The target was a bacterial arsenate reductase (glutaredoxin), with the sequence MLKRIFNTSNELSKTIQLLGYNAEDLIRKNEAIFKEKYKGKSLRETEWVAAMIEHPKLMERPIVIGEKKAVVARPAEKLLELL

The starting binder was an antibody Fv, numbered sequentially along each chain: VH: DVQLQESGPSLVKPSQTLSLTCSVTGDSISNYNWSWIRKFPGNRLEYMGYVNYDGDALYNPSLKSRISITRDTSKNQYYLDLNSVTTEDTATYYCANLSFSYWGQGTLVTVSA VL: DIVLTQSPATLSVTPGNSVSLSCRASQSVLDLLHWYQQKSHESPRLLIKFASTLESGIPSRFSGSGSGTDFTLSINSVETEDFGMYFCQQSLNIPYTFGGGTKLEIK

Backbone model:
Amino acid sequence: MLKRIFNTSNELSKTIQLLGYNAEDLIRKNEAIFKEKYKGKSLRETEWVAAMIEHPKLMERPIVIGEKKAVVARPAEKLLELL
Amino acid sequence: DVQLQESGPSLVKPSQTLSLTCSVTGDSISNYNWSWIRKFPGNRLEYMGYVNYDGDALYNPSLKSRISITRDTSKNQYYLDLNSVTTEDTATYYCANLSFSYWGQGTLVTVSA
Amino acid sequence: DIVLTQSPATLSVTPGNSVSLSCRASQSVLDLLHWYQQKSHESPRLLIKFASTLESGIPSRFSGSGSGTDFTLSINSVETEDFGMYFCQQSLNIPYTFGGGTKLEIK
């Protein structure tokens, strides 16, 4: 399932678990909003999740969600991990 | 600095549609998720829903048949429409960002015959 | 919906004394619990985010603690400008929900 939008912190946190990530691993650190508001800060897992919910450009996209795992669809061969 | 300002009618008759505008300055609305909240007489706050950065909305299930939240990126505004209002919809209506760190000043809307 | 129960409903205090306000959630909200102050005829003002993180510009006499289902807002040495309503709010799930509020008033 291709996923570009997360509506709640609970939904995104579950997806991060399926990715096998920490929330910070999903952050796009080259975005202006990251450099302006978040660079150099030590945030908790839930705070990173909330930042991505508030500022969707922070999050790596798209994410493909399978039954037991998820992948960031970059590069495209990462989709093979769902099989 | 991000600022939000509600505008719209202060009096609406029962069965009509309540329509409000939130004007946003200091940043583009297409970069964020934006909410509507209301406060009833007696100090009860209710989250109504939000419109996301793609223009899709998510609503409080208690309102989903009556509520519409939309946006106009060219005007940097987002909107609330609440259909079929009753006196129970009398409240102060606020716009806010999704993390609620910025709030509009609030606008009192009275629903009365 | 996640219900947030605030207690007490009203808290009378003499300025200079310290107080604690309680918020309890009907299920765990992790640390996604936030505290707001609202004075008469004003918009809510964010005080504490993520249970314990002080918002920029908020006086250090405000502090928050707790996680899961039990949360506390503490005001050390209450000042006259602190009187008003206090609300907790969860951001774990939609709909976001608020507590019923605690009114802090002069004794």

All structures and effects on binding described here were computational predictions, not measurements.

Modeling suggested that, upon the light-chain mutations F50->T/S91->L in the first trial, the binder lost affinity for the target. In CDR-L2, F50 had packed against target E47 and A50 and hydrogen-bonded to target R44 through its backbone, whereas S91 in CDR-L3 had only grazed target S9. The variant could not be placed reliably. Threonine may have been too small to replace the ring, or leucine too bulky for position 91.

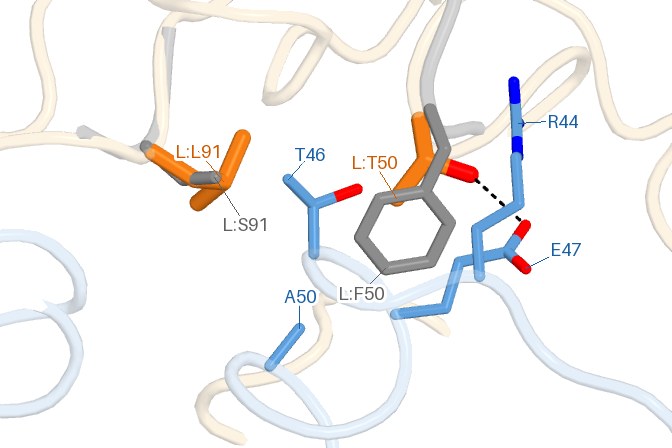
Light-chain F50->T/S91->L beside target R44, T46, E47 and A50, with old side chains gray, new ones orange and target residues blue. The close-ups each come from a single predicted structure, whose polar contacts are dashed; some don't hold up in repeat predictions, and the text doesn't count them.

Under heavy-chain N31->Y/N52->D, predicted binding was impaired. N31 in CDR-H1 had hydrogen-bonded to target K57, and N52 in CDR-H2 had lain at the edge of target I5. With no dependable model of the complex, it remained open whether the cost came from replacing a compact polar partner of the lysine or from placing a charge near a hydrophobic residue.

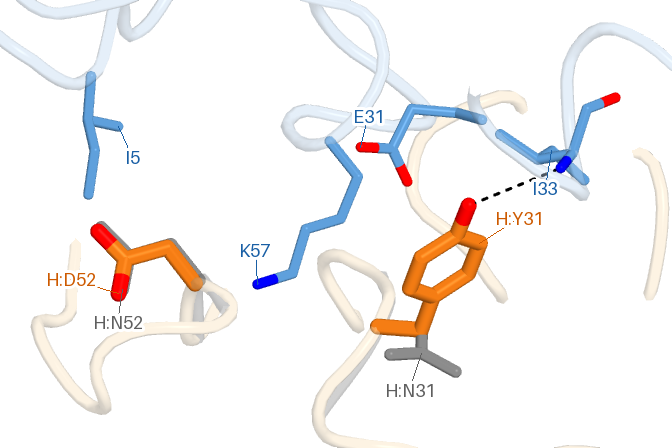
Heavy-chain N31->Y/N52->D with target I5, E31, I33 and K57.

If heavy-chain S101->I/light-chain N93->D were made, binding would probably be improved, and this variant became the parent sequence. Position 101 in CDR-H3 had no lasting contact with either side chain. In CDR-L3, N93 had hydrogen-bonded to target N10 alone, while D93 bonded to both target T8 and N10 and packed against the latter. A carboxylate plausibly suited these neighboring hydrogen-bond donors, although an indirect contribution from I101 could not be excluded.

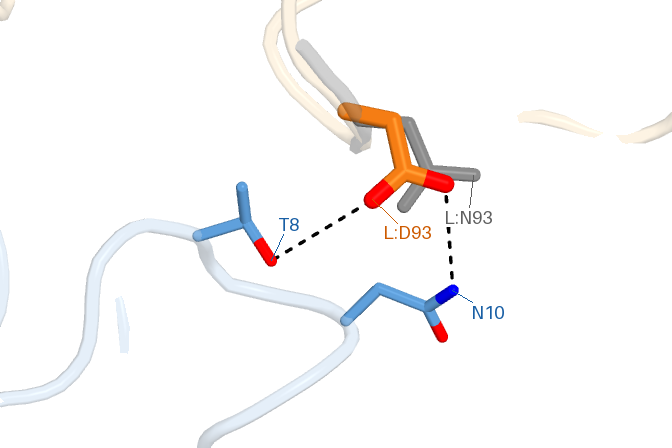
Light-chain N93->D with target T8 and N10.

For the light-chain D93->S/I94->A variant, binding probably deteriorated. The shorter serine gave up the hydrogen bonds to target T8 and N10, and alanine lost the packing of I94 on T8. Light-chain T53 also lost its bond to target R44. New contacts, from heavy-chain N52 to target I5 and light-chain Y96 to the backbone of target N7, apparently did not compensate for the looser hold of CDR-L3.

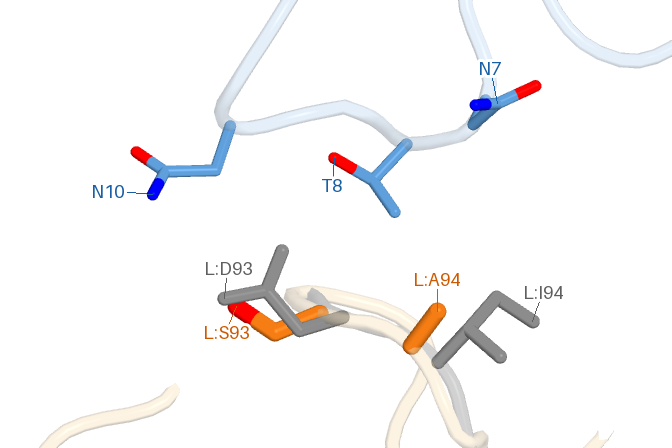
Light-chain D93->S/I94->A with target N7, T8 and N10.

When heavy-chain Y53->D/light-chain Y96->M was modeled, the complex was essentially unaffected, and the parent sequence was kept. Y53 in CDR-H2 had packed on target I5 and P56, whereas aspartate only skirted target P56 and K57. M96 lost the faint contact of Y96 with target I53. A backbone hydrogen bond to target E54 passed from heavy-chain L98 to heavy-chain N33, and light-chain D93 released target T8. The contacts did not explain why these losses were tolerated.

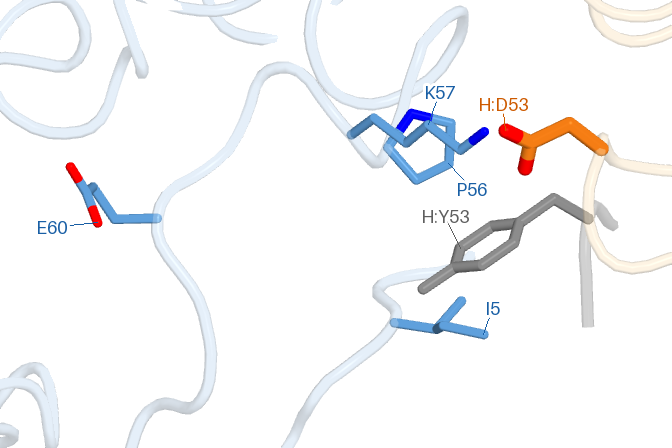
Heavy-chain Y53->D with target I5, P56, K57 and E60.

Light-chain K49->M/L92->F, assessed against the target, gave a predicted loss in affinity. The framework residue K49 had been marginal to target R44, but L92 in CDR-L3 had packed on target N10 and shared a backbone-to-backbone hydrogen bond with it. The variant's binding mode was uncertain. A rigid ring might have disturbed that close approach, though the framework mutation could also have been responsible.

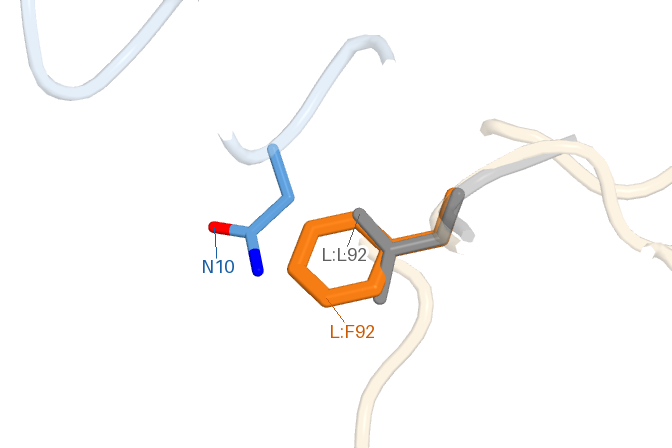
Light-chain L92->F with target N10.

Modeling suggested that, upon heavy-chain D54->E/S99->N, the binder retained its affinity. The longer E54 in CDR-H2 packed on target I5, which aspartate had only brushed. N99 in CDR-H3 kept the backbone hydrogen bond of S99 to target E54 and added packing against it. Because that bond used the main chain, a modest side-chain change could preserve it. The extra packing brought no evident benefit, and neither mutation was adopted.

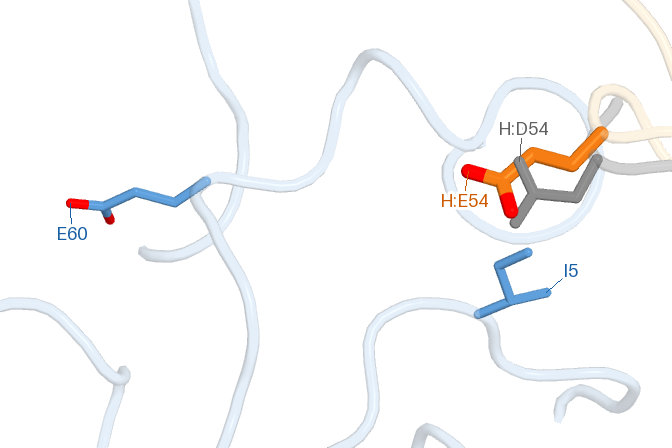
Heavy-chain D54->E with target I5 and E60.

Under heavy-chain N31->R/light-chain Y96->D, predicted binding was severely impaired. N31 had hydrogen-bonded to target K57 and, through its backbone, to target H55, while Y96 in CDR-L3 had lightly touched target I53. No convincing complex emerged. Arginine would have brought a positive charge toward the lysine, and aspartate a negative one toward a hydrophobic surface. Either could have been costly, even though uncharged methionine had been tolerated at position 96.

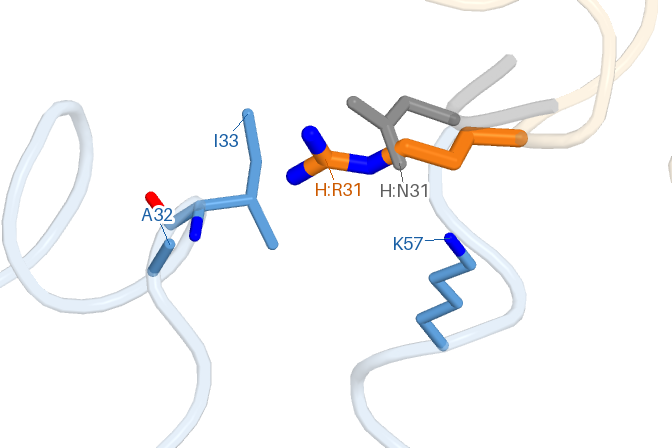
Heavy-chain N31->R, superimposed on the parent's pose, with target A32, I33 and K57.

If heavy-chain Y53->K/light-chain D93->E were made, binding would probably be compromised. The packing of Y53 on target I5 and P56 and the bonds of D93 to target T8 and N10 were both at stake, and the variant's position was unresolved. Since aspartate had been tolerated at heavy-chain 53, loss of the ring alone seemed an insufficient explanation. Lysine may have been repelled by target K57, or glutamate may have overshot its partners.

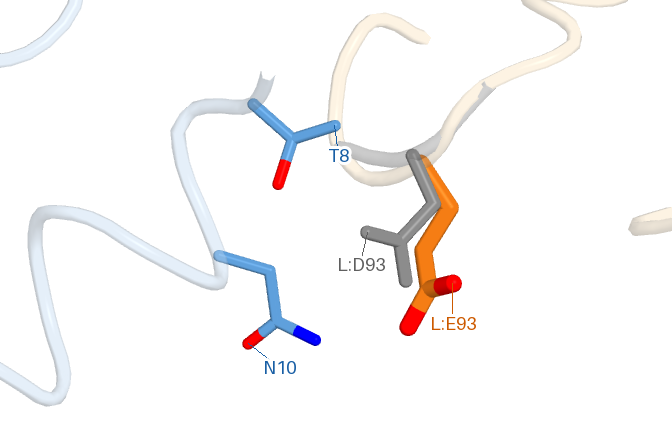
Light-chain D93->E, superimposed on the parent's pose, with target T8 and N10.

For the heavy-chain S99->Y/light-chain L32->H variant, binding probably deteriorated sharply. S99 had made its backbone bond to target E54, and L32 in CDR-L1 had rested lightly against target S9 and T46. The modeled placement was too doubtful to assign new contacts. Tyrosine may have crowded a site that accepted asparagine, or polar histidine may have fitted poorly in the space left by leucine.

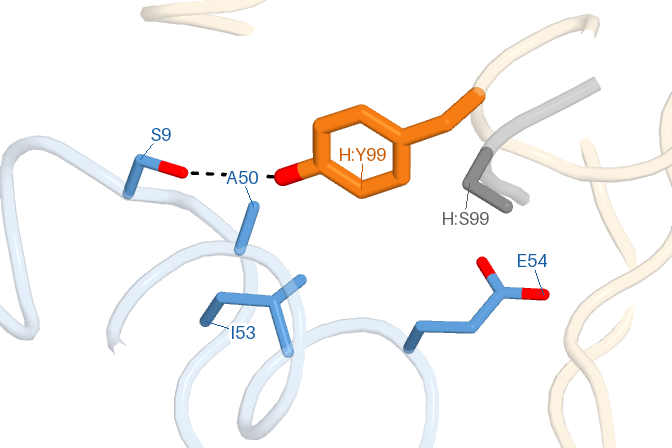
Heavy-chain S99->Y with target S9, A50, I53 and E54.

When heavy-chain Y53->F/light-chain L32->R was modeled, the complex was strongly destabilized and had no well-defined arrangement. Phenylalanine retained the ring that had packed on target I5 and P56, making the long, charged arginine near target S9 and T46 the likelier cause. Both replacements of light-chain L32 had now accompanied large predicted losses, although neither had been tested alone.

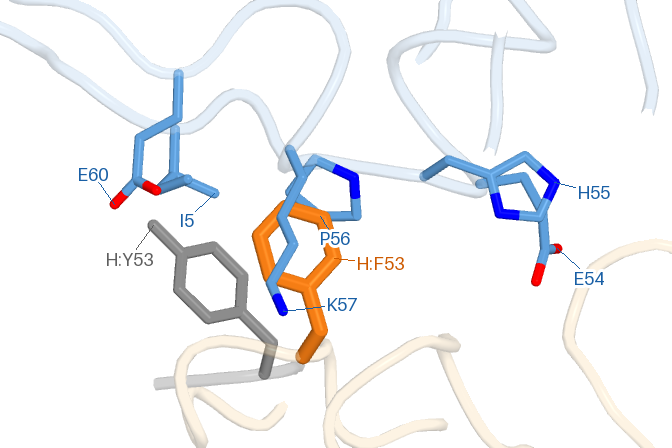
Heavy-chain Y53->F, superimposed on the parent's pose, with target I5, E54, H55, P56, K57 and E60.

Heavy-chain Y50->L/F100->L gave a predicted gain in affinity, and both mutations entered the parent sequence. Y50 in CDR-H2 had made two hydrogen bonds to target N7, one to its backbone, whereas L50 made no persistent contact. Position 100 in CDR-H3 stayed clear of the target. Heavy-chain N52 now bonded to target N7, and light-chain L30 packed on target T46. Meanwhile, heavy-chain N31 lost its backbone bond to target H55, and heavy-chain Y32 and L98 lost contacts with target E54. The smaller side chains may have let the binder settle differently, but the contacts alone did not explain the gain.

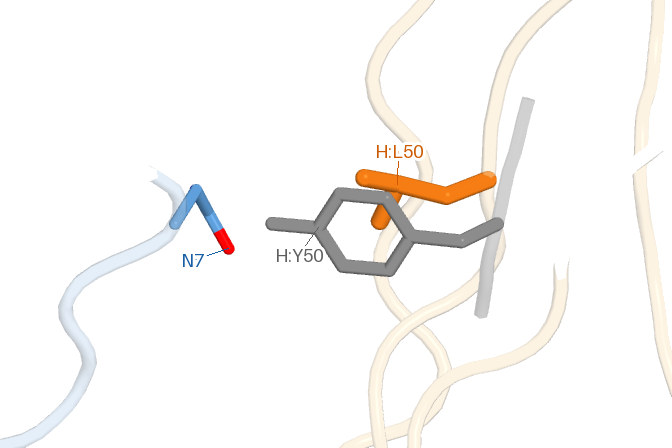
Heavy-chain Y50->L with target N7.

Modeling suggested that, upon heavy-chain L98->G/light-chain S52->D, the binder gained affinity, and this pair was also carried forward. S52 in CDR-L2 had scarcely reached target R44, whereas D52 formed a salt bridge with it, joining the one from light-chain D31. In CDR-H3, glycine surrendered the packing of L98 on target I53 and only grazed target E54. Heavy-chain Y53 gained packing on target K57, while heavy-chain N31 and N97 lost their bonds to target K57 and E54, respectively. The added charge pair was a plausible cause, though glycine may also have relieved crowding.

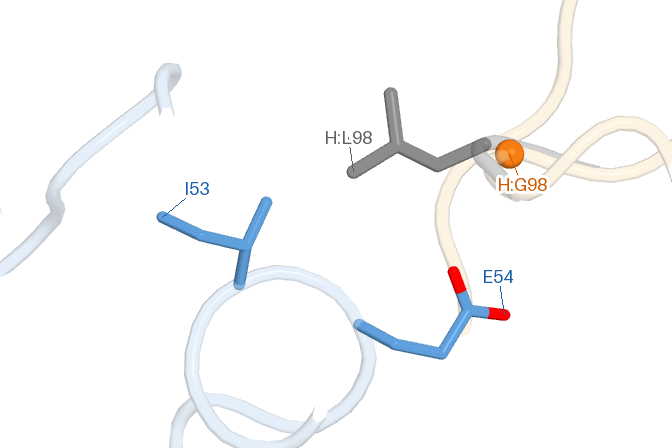
Heavy-chain L98->G with target I53 and E54.

Under heavy-chain L58->I/light-chain T53->D, predicted binding was preserved, and the parent sequence stood. Isoleucine in CDR-H2 packed on target N7 as leucine had. In CDR-L2, aspartate lost the hydrogen bond of T53 to target R44 and lay near the like charge of target E47. A further acid in this region thus formed no new salt bridge, and repulsion may have offset any general attraction to the arginine.

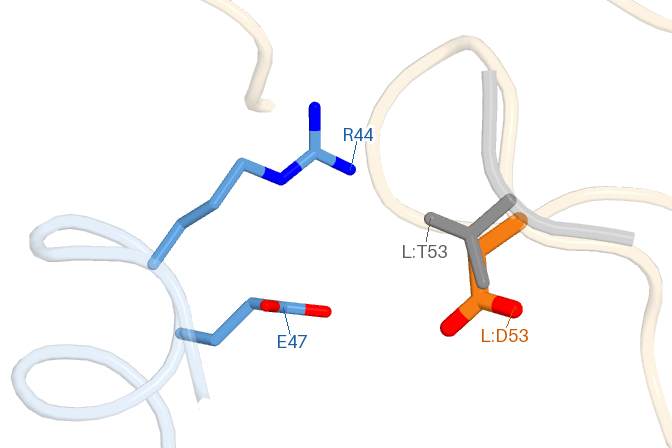
Light-chain T53->D with target R44 and E47.

If heavy-chain G98->Y/light-chain D31->E were made, binding would probably be compromised. Tyrosine restored packing on target I53 and added a hydrogen bond to the backbone of target N7. In CDR-L1, D31 had formed a salt bridge with target R44 and both bonded to and packed on target T46. E31 kept that hydrogen bond but merely packed against the arginine. The longer acid apparently misplaced the charge, although the bulk at position 98 might have carried its own cost.

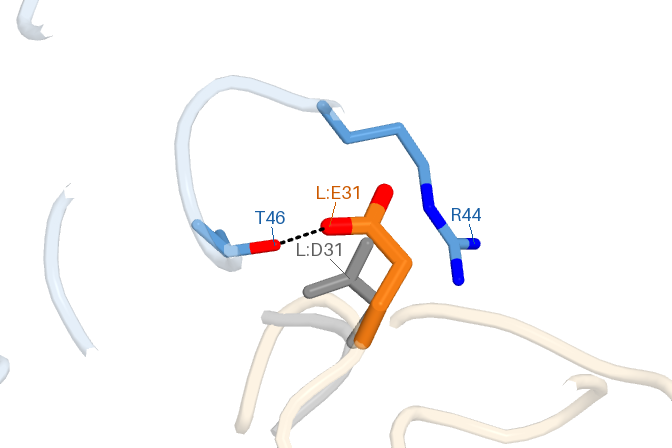
Light-chain D31->E with target R44 and T46.

For the heavy-chain Y32->G/light-chain S91->A variant, binding probably persisted unchanged, and the mutations were not retained. Glycine removed the packing of Y32 in CDR-H1 on target H55, suggesting that this contact contributed little. A91 grazed target S9 just as serine had, consistent with a site that accommodated a small residue without needing a hydroxyl.

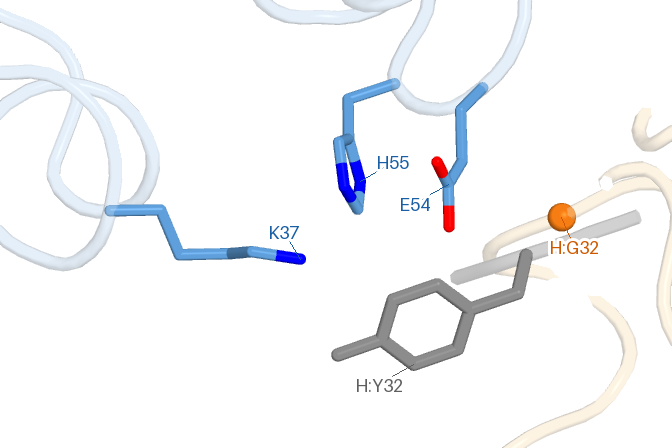
Heavy-chain Y32->G with target K37, E54 and H55.

The best design overall combined heavy-chain Y50->L/L98->G/F100->L/S101->I with light-chain S52->D/N93->D. It was predicted to bind far better than the starting antibody, with moderate confidence in its interface, and had the sequence VH: DVQLQESGPSLVKPSQTLSLTCSVTGDSISNYNWSWIRKFPGNRLEYMGLVNYDGDALYNPSLKSRISITRDTSKNQYYLDLNSVTTEDTATYYCANGSLIYWGQGTLVTVSA VL: DIVLTQSPATLSVTPGNSVSLSCRASQSVLDLLHWYQQKSHESPRLLIKFADTLESGIPSRFSGSGSGTDFTLSINSVETEDFGMYFCQQSLDIPYTFGGGTKLEIK

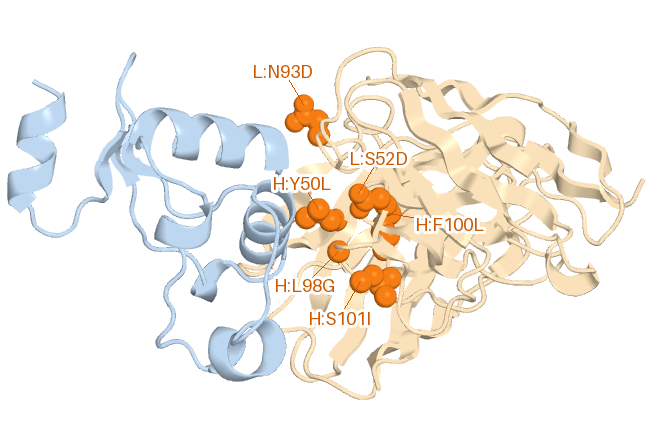
The whole final complex, with the target pale blue, the binder pale orange and side chains differing from the start as orange spheres.

Taken together, the predictions favored short, well-placed acids on the light chain, with the caveat that every mutation had been tested in a pair. Aspartates at light-chain 31 and 52 formed salt bridges with target R44, supported by a hydrogen bond from light-chain T53, and aspartate at light-chain 93 engaged target T8 and N10. Hydrophobic light-chain residues surrounded these polar contacts: L30 and L32 on target T46, F50 on target E47 and A50, L92 on target N10, and I94 on target T8.

On the heavy chain, the favored design met target N7 with polar N52 and aliphatic L58, hydrogen-bonded to the backbone of target I53 through N33, and reached target E54 through the backbone of a small residue at 99. Heavy-chain Y53 covered target I5, P56 and K57, although this ring and that of heavy-chain Y32 had seemed dispensable in the variants modeled. Smaller side chains at heavy-chain 50, 98 and 100 accompanied predicted gains despite lost contacts.

The predictions disfavored variants that lengthened the acids at light-chain 31 or 93, trimmed light-chain 93 and 94 together, or put polar or charged residues at light-chain 32. The same held for variants with positive charge near target K57, an acid at light-chain 96, or bulky replacements at heavy-chain 31, 98 and 99 or light-chain 91 and 92, while an acid beside target E47 offered no benefit. Side chains of the appropriate length and charge appeared to matter more to this target than additional contacts.